# A nanobody against an archaeal HTH arsR-type protein

## The starting interface

The starting design is a 123-residue nanobody (VHH) directed at an archaeal HTH arsR-type domain-containing protein. Nothing here has been tested at the bench: structures and binding effects alike are computed.

Target sequence: MRNVNRGLASRSKIIDAMEKGKTRINEISEKTGLTESCVSHHLRLLLRQRVVSSAVVGRGNRWSLTKYGQEKLG

Starting binder: QVQLQESGGGLVQAGGSLRLSCAASERTDSVFGMGWFRQAPGREREFLAQIRRRSGATYYAESVKDRTTISRDNAKNTVYLEMNNLNADDTGIYFCAAILYYGGGRASNYQYWGQGTQVTVSS

Predicted starting complex, target first:
């Protein structure tokens, strides 16, 4: 059970939402229509690839796109 | 299937500008972004710029970012490339391409390509 295009599409939607200024998992989830679990999963993968970074603000993480990851992968 | 057609190439004087267009045959709702590449004789295709379809975010190769602009007109399904202060090294075939998923400057990431338009810079 694997659909490489589904995972690629989900990651692309997440990047799109972040390029539009969304920084929290719930905001990205609402914007993309993906579950918060799905968003969290992909953000952790993108973090390992240095495409995103996170910082703790209050009780939650704020996620942002890195310049390095955007230029290198993109 | 998306068909792409570049236009606007030709002979340009050194120091001048190029302004290219890429028309898509249909709406590009399913693509993540549109990009421009170029290929000089005997060289591999070189990434120049990408524009994201939904966000409008733009990304540029470091070597050309100071003199290059990618833009689009949503109503016309058209993407544009403007490059200023041209020199002989800018001579080559310029390609428009579409990328379906998040990715960037490697040509192998792009699924649809135009035929290319020749740009020749004379001194």
């Amino acid at each position: 059970m694997r659909n490489v295009n589904r995972g690629l599409a989900s990651r692309s939607k997440i990047i799109d939402a972040m390029e539009k200024g969304k920084t929290r998992i719930n905001e990205i989830s609402e914007k993309t229509g993906l579950t918060e679990s799905c968003v969290s999963h992909h953000l952790r993968l993108l973090l390992r690839q240095r495409v995103v970074s996170s910082a703790v603000v209050g009780r939650g993480n704020r996620w942002s796109l890195t310049k390095y990851g955007q230029e290198k992968l993109g | 299937q998306v068909q792409l057609q570049e236009s606007g190439g030709g002979l340009v004087q050194a120091g001048g500008s190029l302004r290219l267009s890429c028309a898509a045959s249909e709406r590009t709702d399913s693509v993540f972004g549109m990009g421009w590449f170029r290929q000089a004789p005997g060289r591999e295709r070189e990434f120049l710029a990408q524009i994201r379809r939904r966000s409008g975010a733009t990304y540029y190769a470091e070597s050309v970012k100071d003199r290059t602009t990618i833009s689009r007109d949503n109503a016309k399904n058209t993407v544009y490339l403007e490059m200023n202060n041209l020199n002989a090294d800018d001579t080559g075939i310029y390609f428009c391409a579409a990328i379906l998923y998040y990715g960037g400057g490697r040509a192998s990431n792009y699924q649809y390509w135009g035929q290319g338009t020749q740009v020749t810079v004379s001194s």

Numbering runs sequentially along each chain and follows no antibody scheme. Phe32 in the binder's CDR1 rests on target Ser12 and Ile15, while CDR2 gathers Arg52, Ser55, Ala57 and Tyr59 around target Glu19. In CDR3, Tyr101 and Tyr102 lie along the target's N-terminal helix, and Gly104 and Gly105 pair their backbone with its C-terminal Leu73 and Gly74.

Each candidate carries substitutions in the binder and is compared with the baseline, the best design up to that point.

## The patch around target Ser12 and Ile15

If the binder undergoes Phe32Thr + Tyr102Leu, its complex with the target is predicted to form far less readily. Both original rings cover target Ser12 and Ile15, and Tyr102 also reaches Val51 and Leu73. The candidate cannot be placed reliably, perhaps because smaller side chains leave this largely nonpolar patch underfilled.

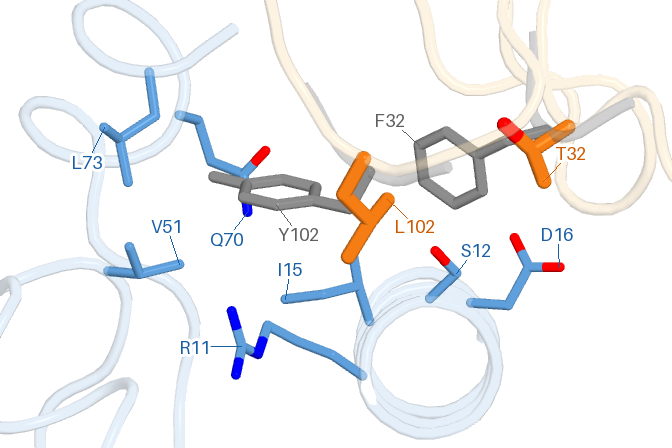
Phe32Thr + Tyr102Leu laid onto the baseline pose near target Ser12, Ile15 and Leu73, with old side chains gray, new ones orange and target residues blue. Each close-up shows one of several predicted models, with close polar atoms joined by dashes; the text counts only contacts that most of the models share.

Given Phe32Asn + Tyr102Ser, the binder is expected to bind much worse. Short polar groups replace the same rings, and no dependable pose emerges. They probably shield target Ile15 and Leu73 poorly, though the two effects cannot be separated.

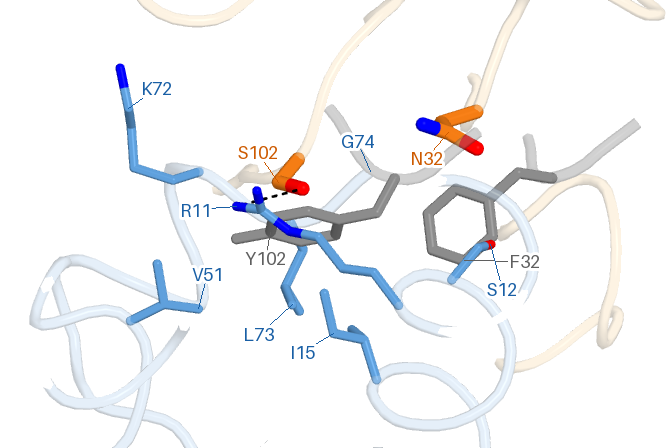
Phe32Asn + Tyr102Ser with target Ser12, Ile15, Val51 and Leu73.

## Target Glu19 and the C-terminal tail

The binder with Arg52Lys + Gly104Gln should, as modelled, bind far less avidly than the baseline. Arg52 forms a salt bridge with target Glu19 and a hydrogen bond to Gln70; lysine keeps the charge but lacks the flat, multi-donor guanidinium. Glutamine may also restrict the backbone that meets target Leu73. The docking becomes uncertain.

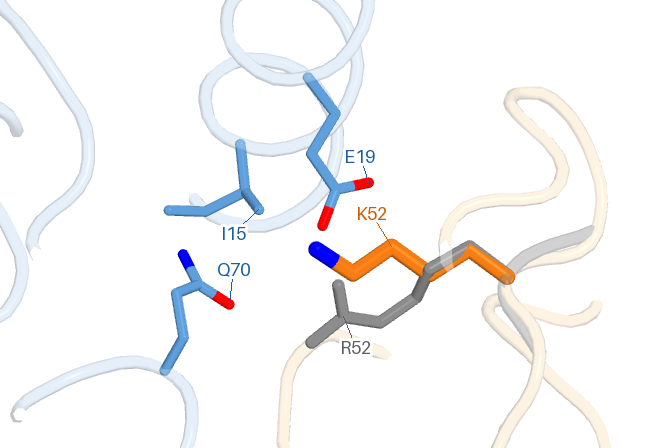
Arg52Lys laid onto the baseline pose beside target Ile15, Glu19 and Gln70.

The predicted verdict on Arg52Lys + Tyr59Trp is sharply reduced binding. Tyr59 hydrogen-bonds to target Glu19 and leans on Gln70, and tryptophan is bulkier and has no hydroxyl. No trustworthy pose remains, plausibly because two partners of Glu19 change at once.

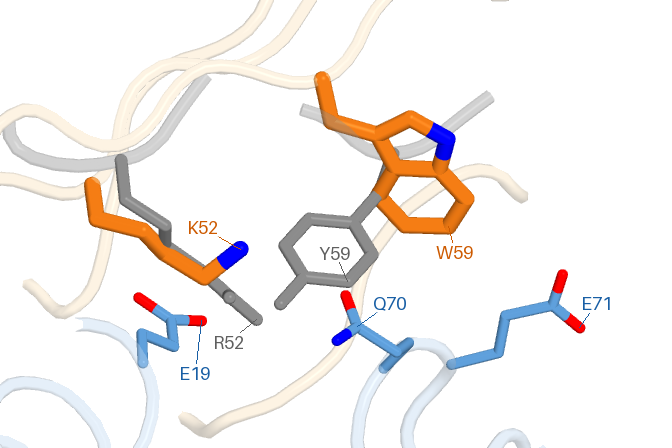
Arg52Lys + Tyr59Trp with target Glu19, Gln70 and Glu71.

With Phe32His + Gly103Thr, the modelled complex forms far less readily and has no well-defined arrangement. Histidine is a more polar ring and may suit target Ile15 less well. Gly103 only grazes target Leu73 and Gly74, but a branched residue there could alter the loop.

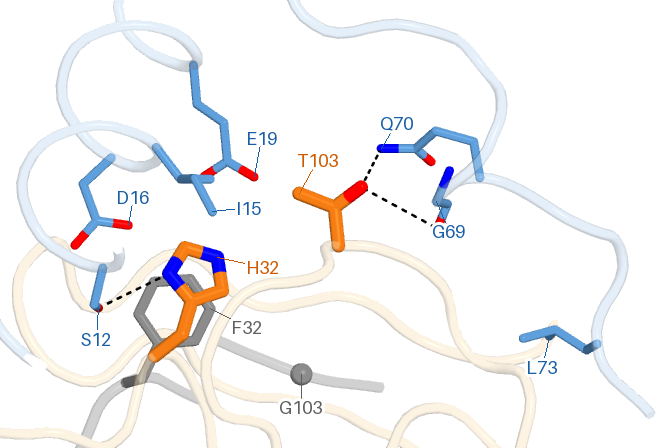
Phe32His + Gly103Thr near target Ser12, Ile15 and Leu73.

If given Tyr59Ala + Gly103Val, the binder is expected to bind much worse. Alanine removes both the hydroxyl that meets target Glu19 and the ring against Gln70, while valine again brings branching to CDR3. With the placement unresolved, either could be responsible.

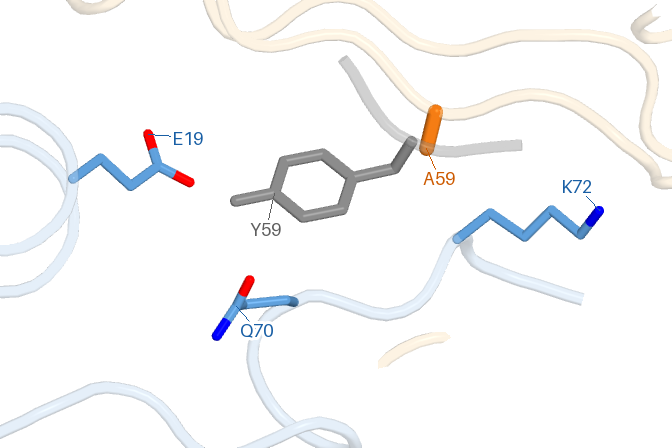
Tyr59Ala beside target Glu19, Gln70 and Lys72.

A binder carrying Tyr102Ile + Gly103Ser is predicted to bind far less avidly, and its pose is unreliable. Isoleucine is hydrophobic but probably cannot span target Ser12, Ile15, Val51 and Leu73 as tyrosine does. The serine's own effect is unknown.

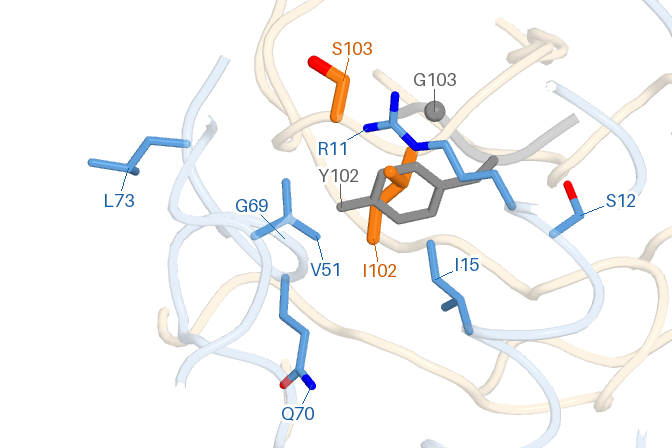
Tyr102Ile + Gly103Ser with target Ser12, Ile15, Val51 and Leu73.

For Ser55Arg + Gly105Ser, the computed verdict is greatly reduced binding, with no convincing docking. Ser55 hydrogen-bonds to target Glu19 close to Lys20, where arginine could meet crowding and like charge. Serine at 105 may disturb the backbone pairing with target Gly74.

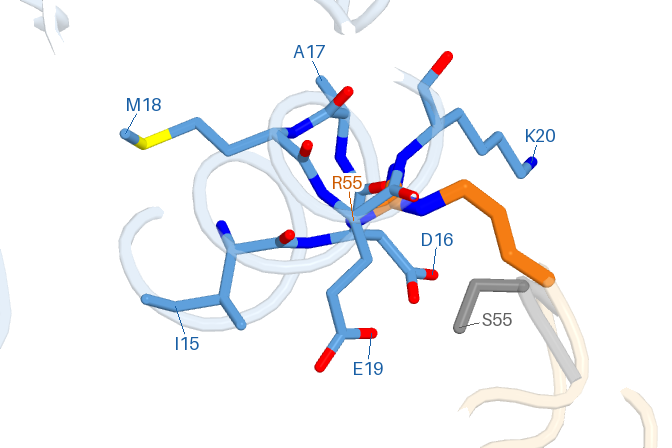
Ser55Arg laid onto the baseline pose near target Asp16, Glu19 and Lys20.

## CDR2 along target Asp16 to Lys20

If the binder undergoes Arg54Ser + Gln111Asn, the complex is predicted to form more readily. Arg54 only brushes target Asp16 and Lys20, whereas Ser54 hydrogen-bonds to both. A small neutral hydroxyl can donate to the acid and accept from the lysine without repelling it. Position 111 makes no lasting contact in either form, so serine is the likelier cause, though it is not tested alone. Both substitutions enter the baseline.

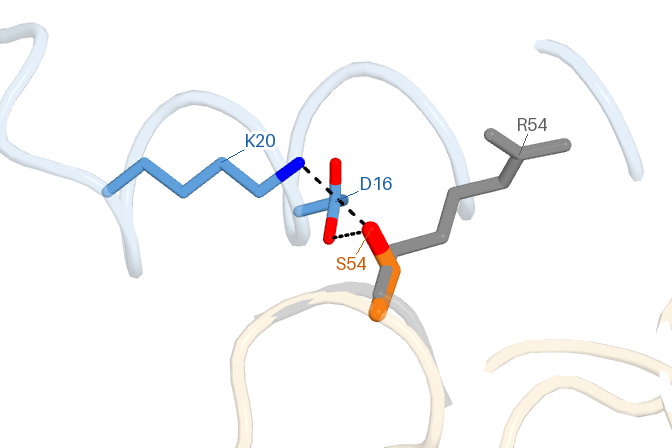
Arg54Ser with target Asp16 and Lys20.

Given Phe32Asn + Arg52Asn, the binder is predicted to bind much worse than this new baseline. It gives up the ring over target Ile15 and the charge facing Glu19, and a short neutral amide presumably replaces neither. Its position on the target is left in doubt.

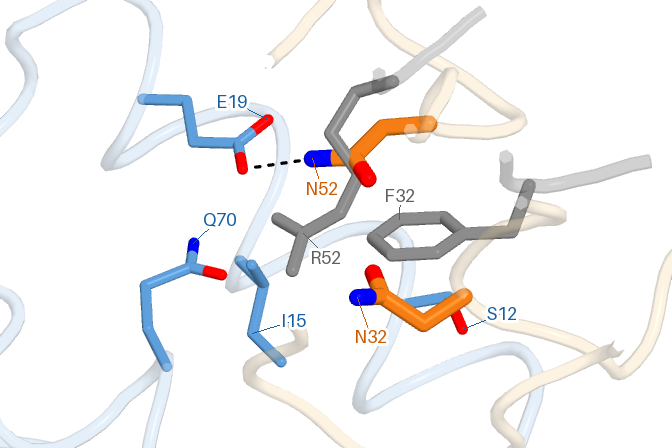
Phe32Asn + Arg52Asn with target Ser12, Ile15, Glu19 and Gln70.

## CDR3 near target Leu8, and neighboring positions

The binder with Ala57Val + Tyr101Ser is expected to bind less avidly than the baseline. Val57 still touches target Glu19, but binder Tyr59 stops resting against it, hinting at crowding. Tyr101 covers target Leu8 and Ala9, whereas Ser101 only skims Leu8 and Ser12 and nothing makes up the difference. Binder Glu62 moves away from the like-charged target Glu71, evidently without offsetting the losses.

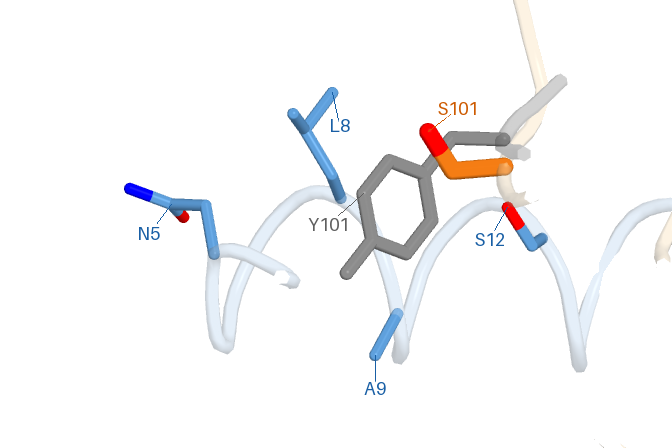
Tyr101Ser beside target Asn5, Leu8, Ala9 and Ser12.

The predicted verdict on Ile99Ser + Tyr101Leu is greatly reduced binding, with no credible pose. Leucine replaces the ring over target Leu8 and Ala9. Ile99 has no persistent target contact, but may support the shape of CDR3 in a way serine cannot.

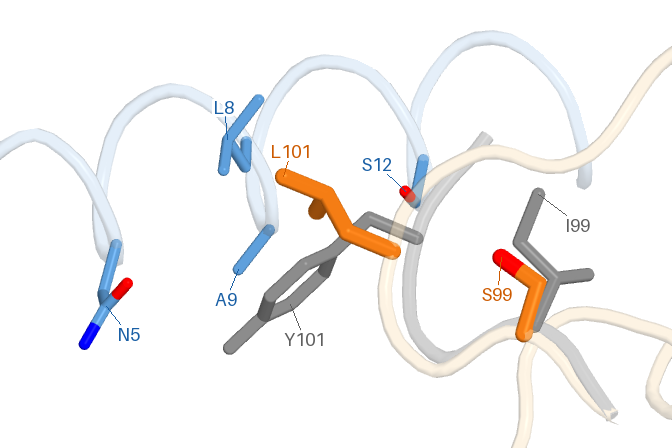
Ile99Ser + Tyr101Leu laid onto the baseline pose near target Leu8 and Ala9.

With Ala57Arg + Tyr101Ile, the complex is expected to form far less readily. Arg57 adds a hydrogen bond to the backbone of target Glu19, while Ile101 keeps target Leu8 but loses Ala9. Binder Tyr59 again stops resting on Glu19, Glu62 leaves target Glu71, and Tyr102 loses a baseline hydrogen bond to the backbone of target Gly69. A larger residue at 57 may unsettle its neighbors despite the added bond.

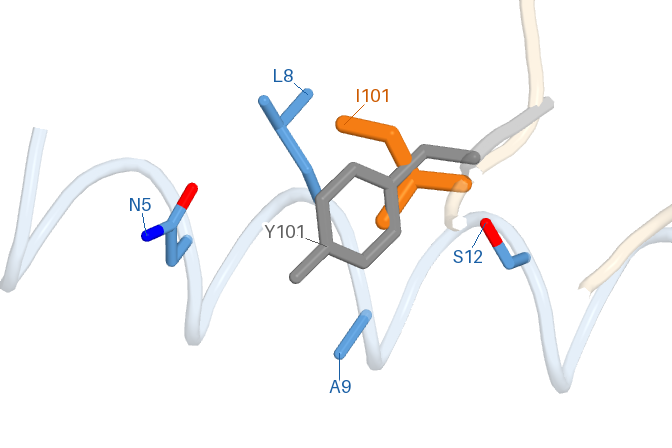
Tyr101Ile beside target Asn5, Leu8, Ala9 and Ser12.

If given Arg106Tyr + Asn109Phe, the binder is predicted to bind worse. Neither CDR3 position engages the target consistently before or after, so the contacts do not explain the result.

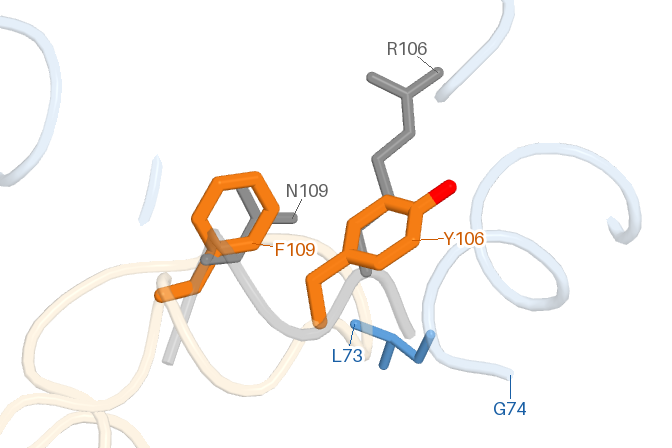
Arg106Tyr + Asn109Phe shown with target Leu73 and Gly74.

A binder carrying Tyr101Ser + Gly103Glu is predicted to bind more avidly than the baseline. The pose shifts, and both Ser101 and Glu103 now lie against target Leu8, the glutamate presumably through its aliphatic stem. Binder Tyr102 gives up target Val51 and Gly69 but gains a hydrogen bond to Arg11. Binder Arg52 bonds to the backbone of target Leu73, Tyr59 reaches Gly74, and Glu62 leaves Glu71.

Ser101 also appears in the less favorable pairing with Val57, so its value seems to depend on context. Here it may leave room for Glu103 and the reseating. Both substitutions are carried forward.

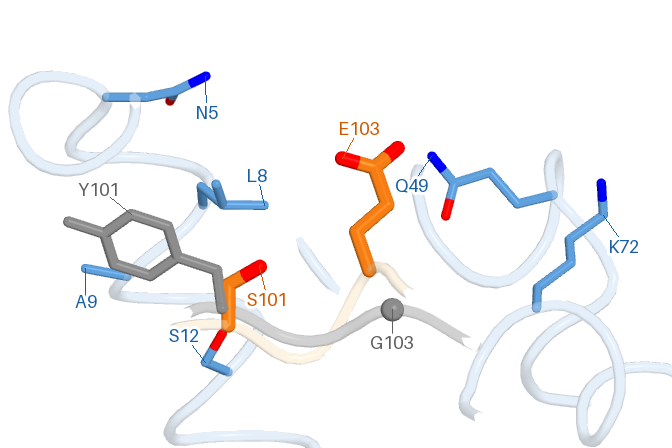
Tyr101Ser + Gly103Glu with target Leu8, Ala9, Ser12, Gln49 and Lys72.

## The tyrosines beside target Leu73

For Tyr59His + Tyr102Gln, the computed verdict is sharply reduced binding. In the shifted baseline, Tyr59 bonds to target Glu19 and lies against Gln70, Leu73 and Gly74. Tyr102 nestles among target Leu8, Arg11, Ser12, Ile15, Leu46 and Leu73, with hydrogen bonds to Arg11 and Gln49. The replacements can form hydrogen bonds but probably lack the reach and nonpolar surface, and no reliable pose results.

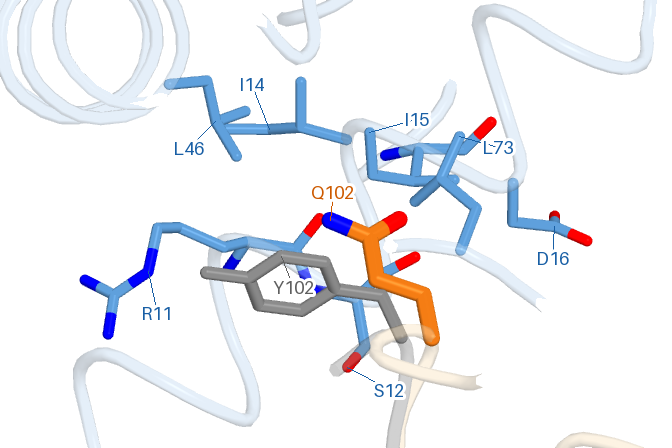
Tyr102Gln laid onto the baseline pose among target Arg11, Ile15, Leu46 and Leu73.

## The resulting design and what the target wants

The best design carries Arg54Ser + Tyr101Ser + Gly103Glu + Gln111Asn. It is predicted to bind far better than the start, through a confidently modelled interface.

Final binder: QVQLQESGGGLVQAGGSLRLSCAASERTDSVFGMGWFRQAPGREREFLAQIRRSSGATYYAESVKDRTTISRDNAKNTVYLEMNNLNADDTGIYFCAAILSYEGGRASNYNYWGQGTQVTVSS

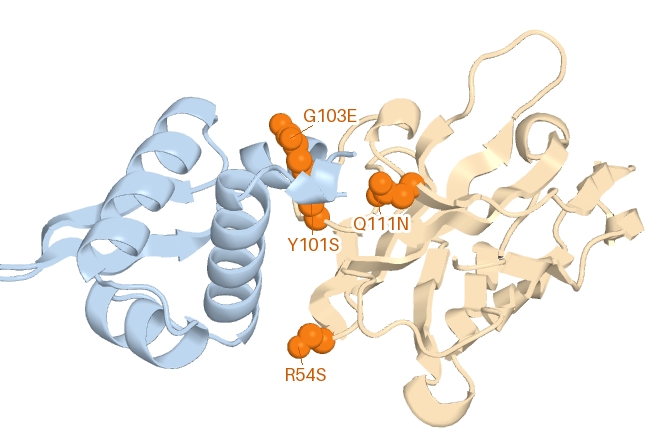
The whole final complex, with the target pale blue, the binder pale orange and side chains that differ from the start as orange spheres.

The predictions favor aromatic cover around target Ile15, supplied by binder Phe32 and Tyr102. Around target Glu19 they favor Arg52 for charge, Ser55 and Tyr59 for hydroxyls, and a small Ala57. A short hydrogen-bonding residue at binder position 54 suits target Asp16 and Lys20, and Ser101 together with Glu103 suits the surface at Leu8. Binder Gly104 and Gly105 appear worth keeping, as their backbone now pairs with target Lys72 and Gly74.

Because every substitution is made in a pair, these preferences are inferences. On that evidence, avoid smaller or more polar replacements for binder Phe32, Tyr59 and Tyr102, lysine or asparagine at 52, and added bulk at 55 or 57. CDR3 positions without target contacts also call for care, since changing them can still lower predicted binding.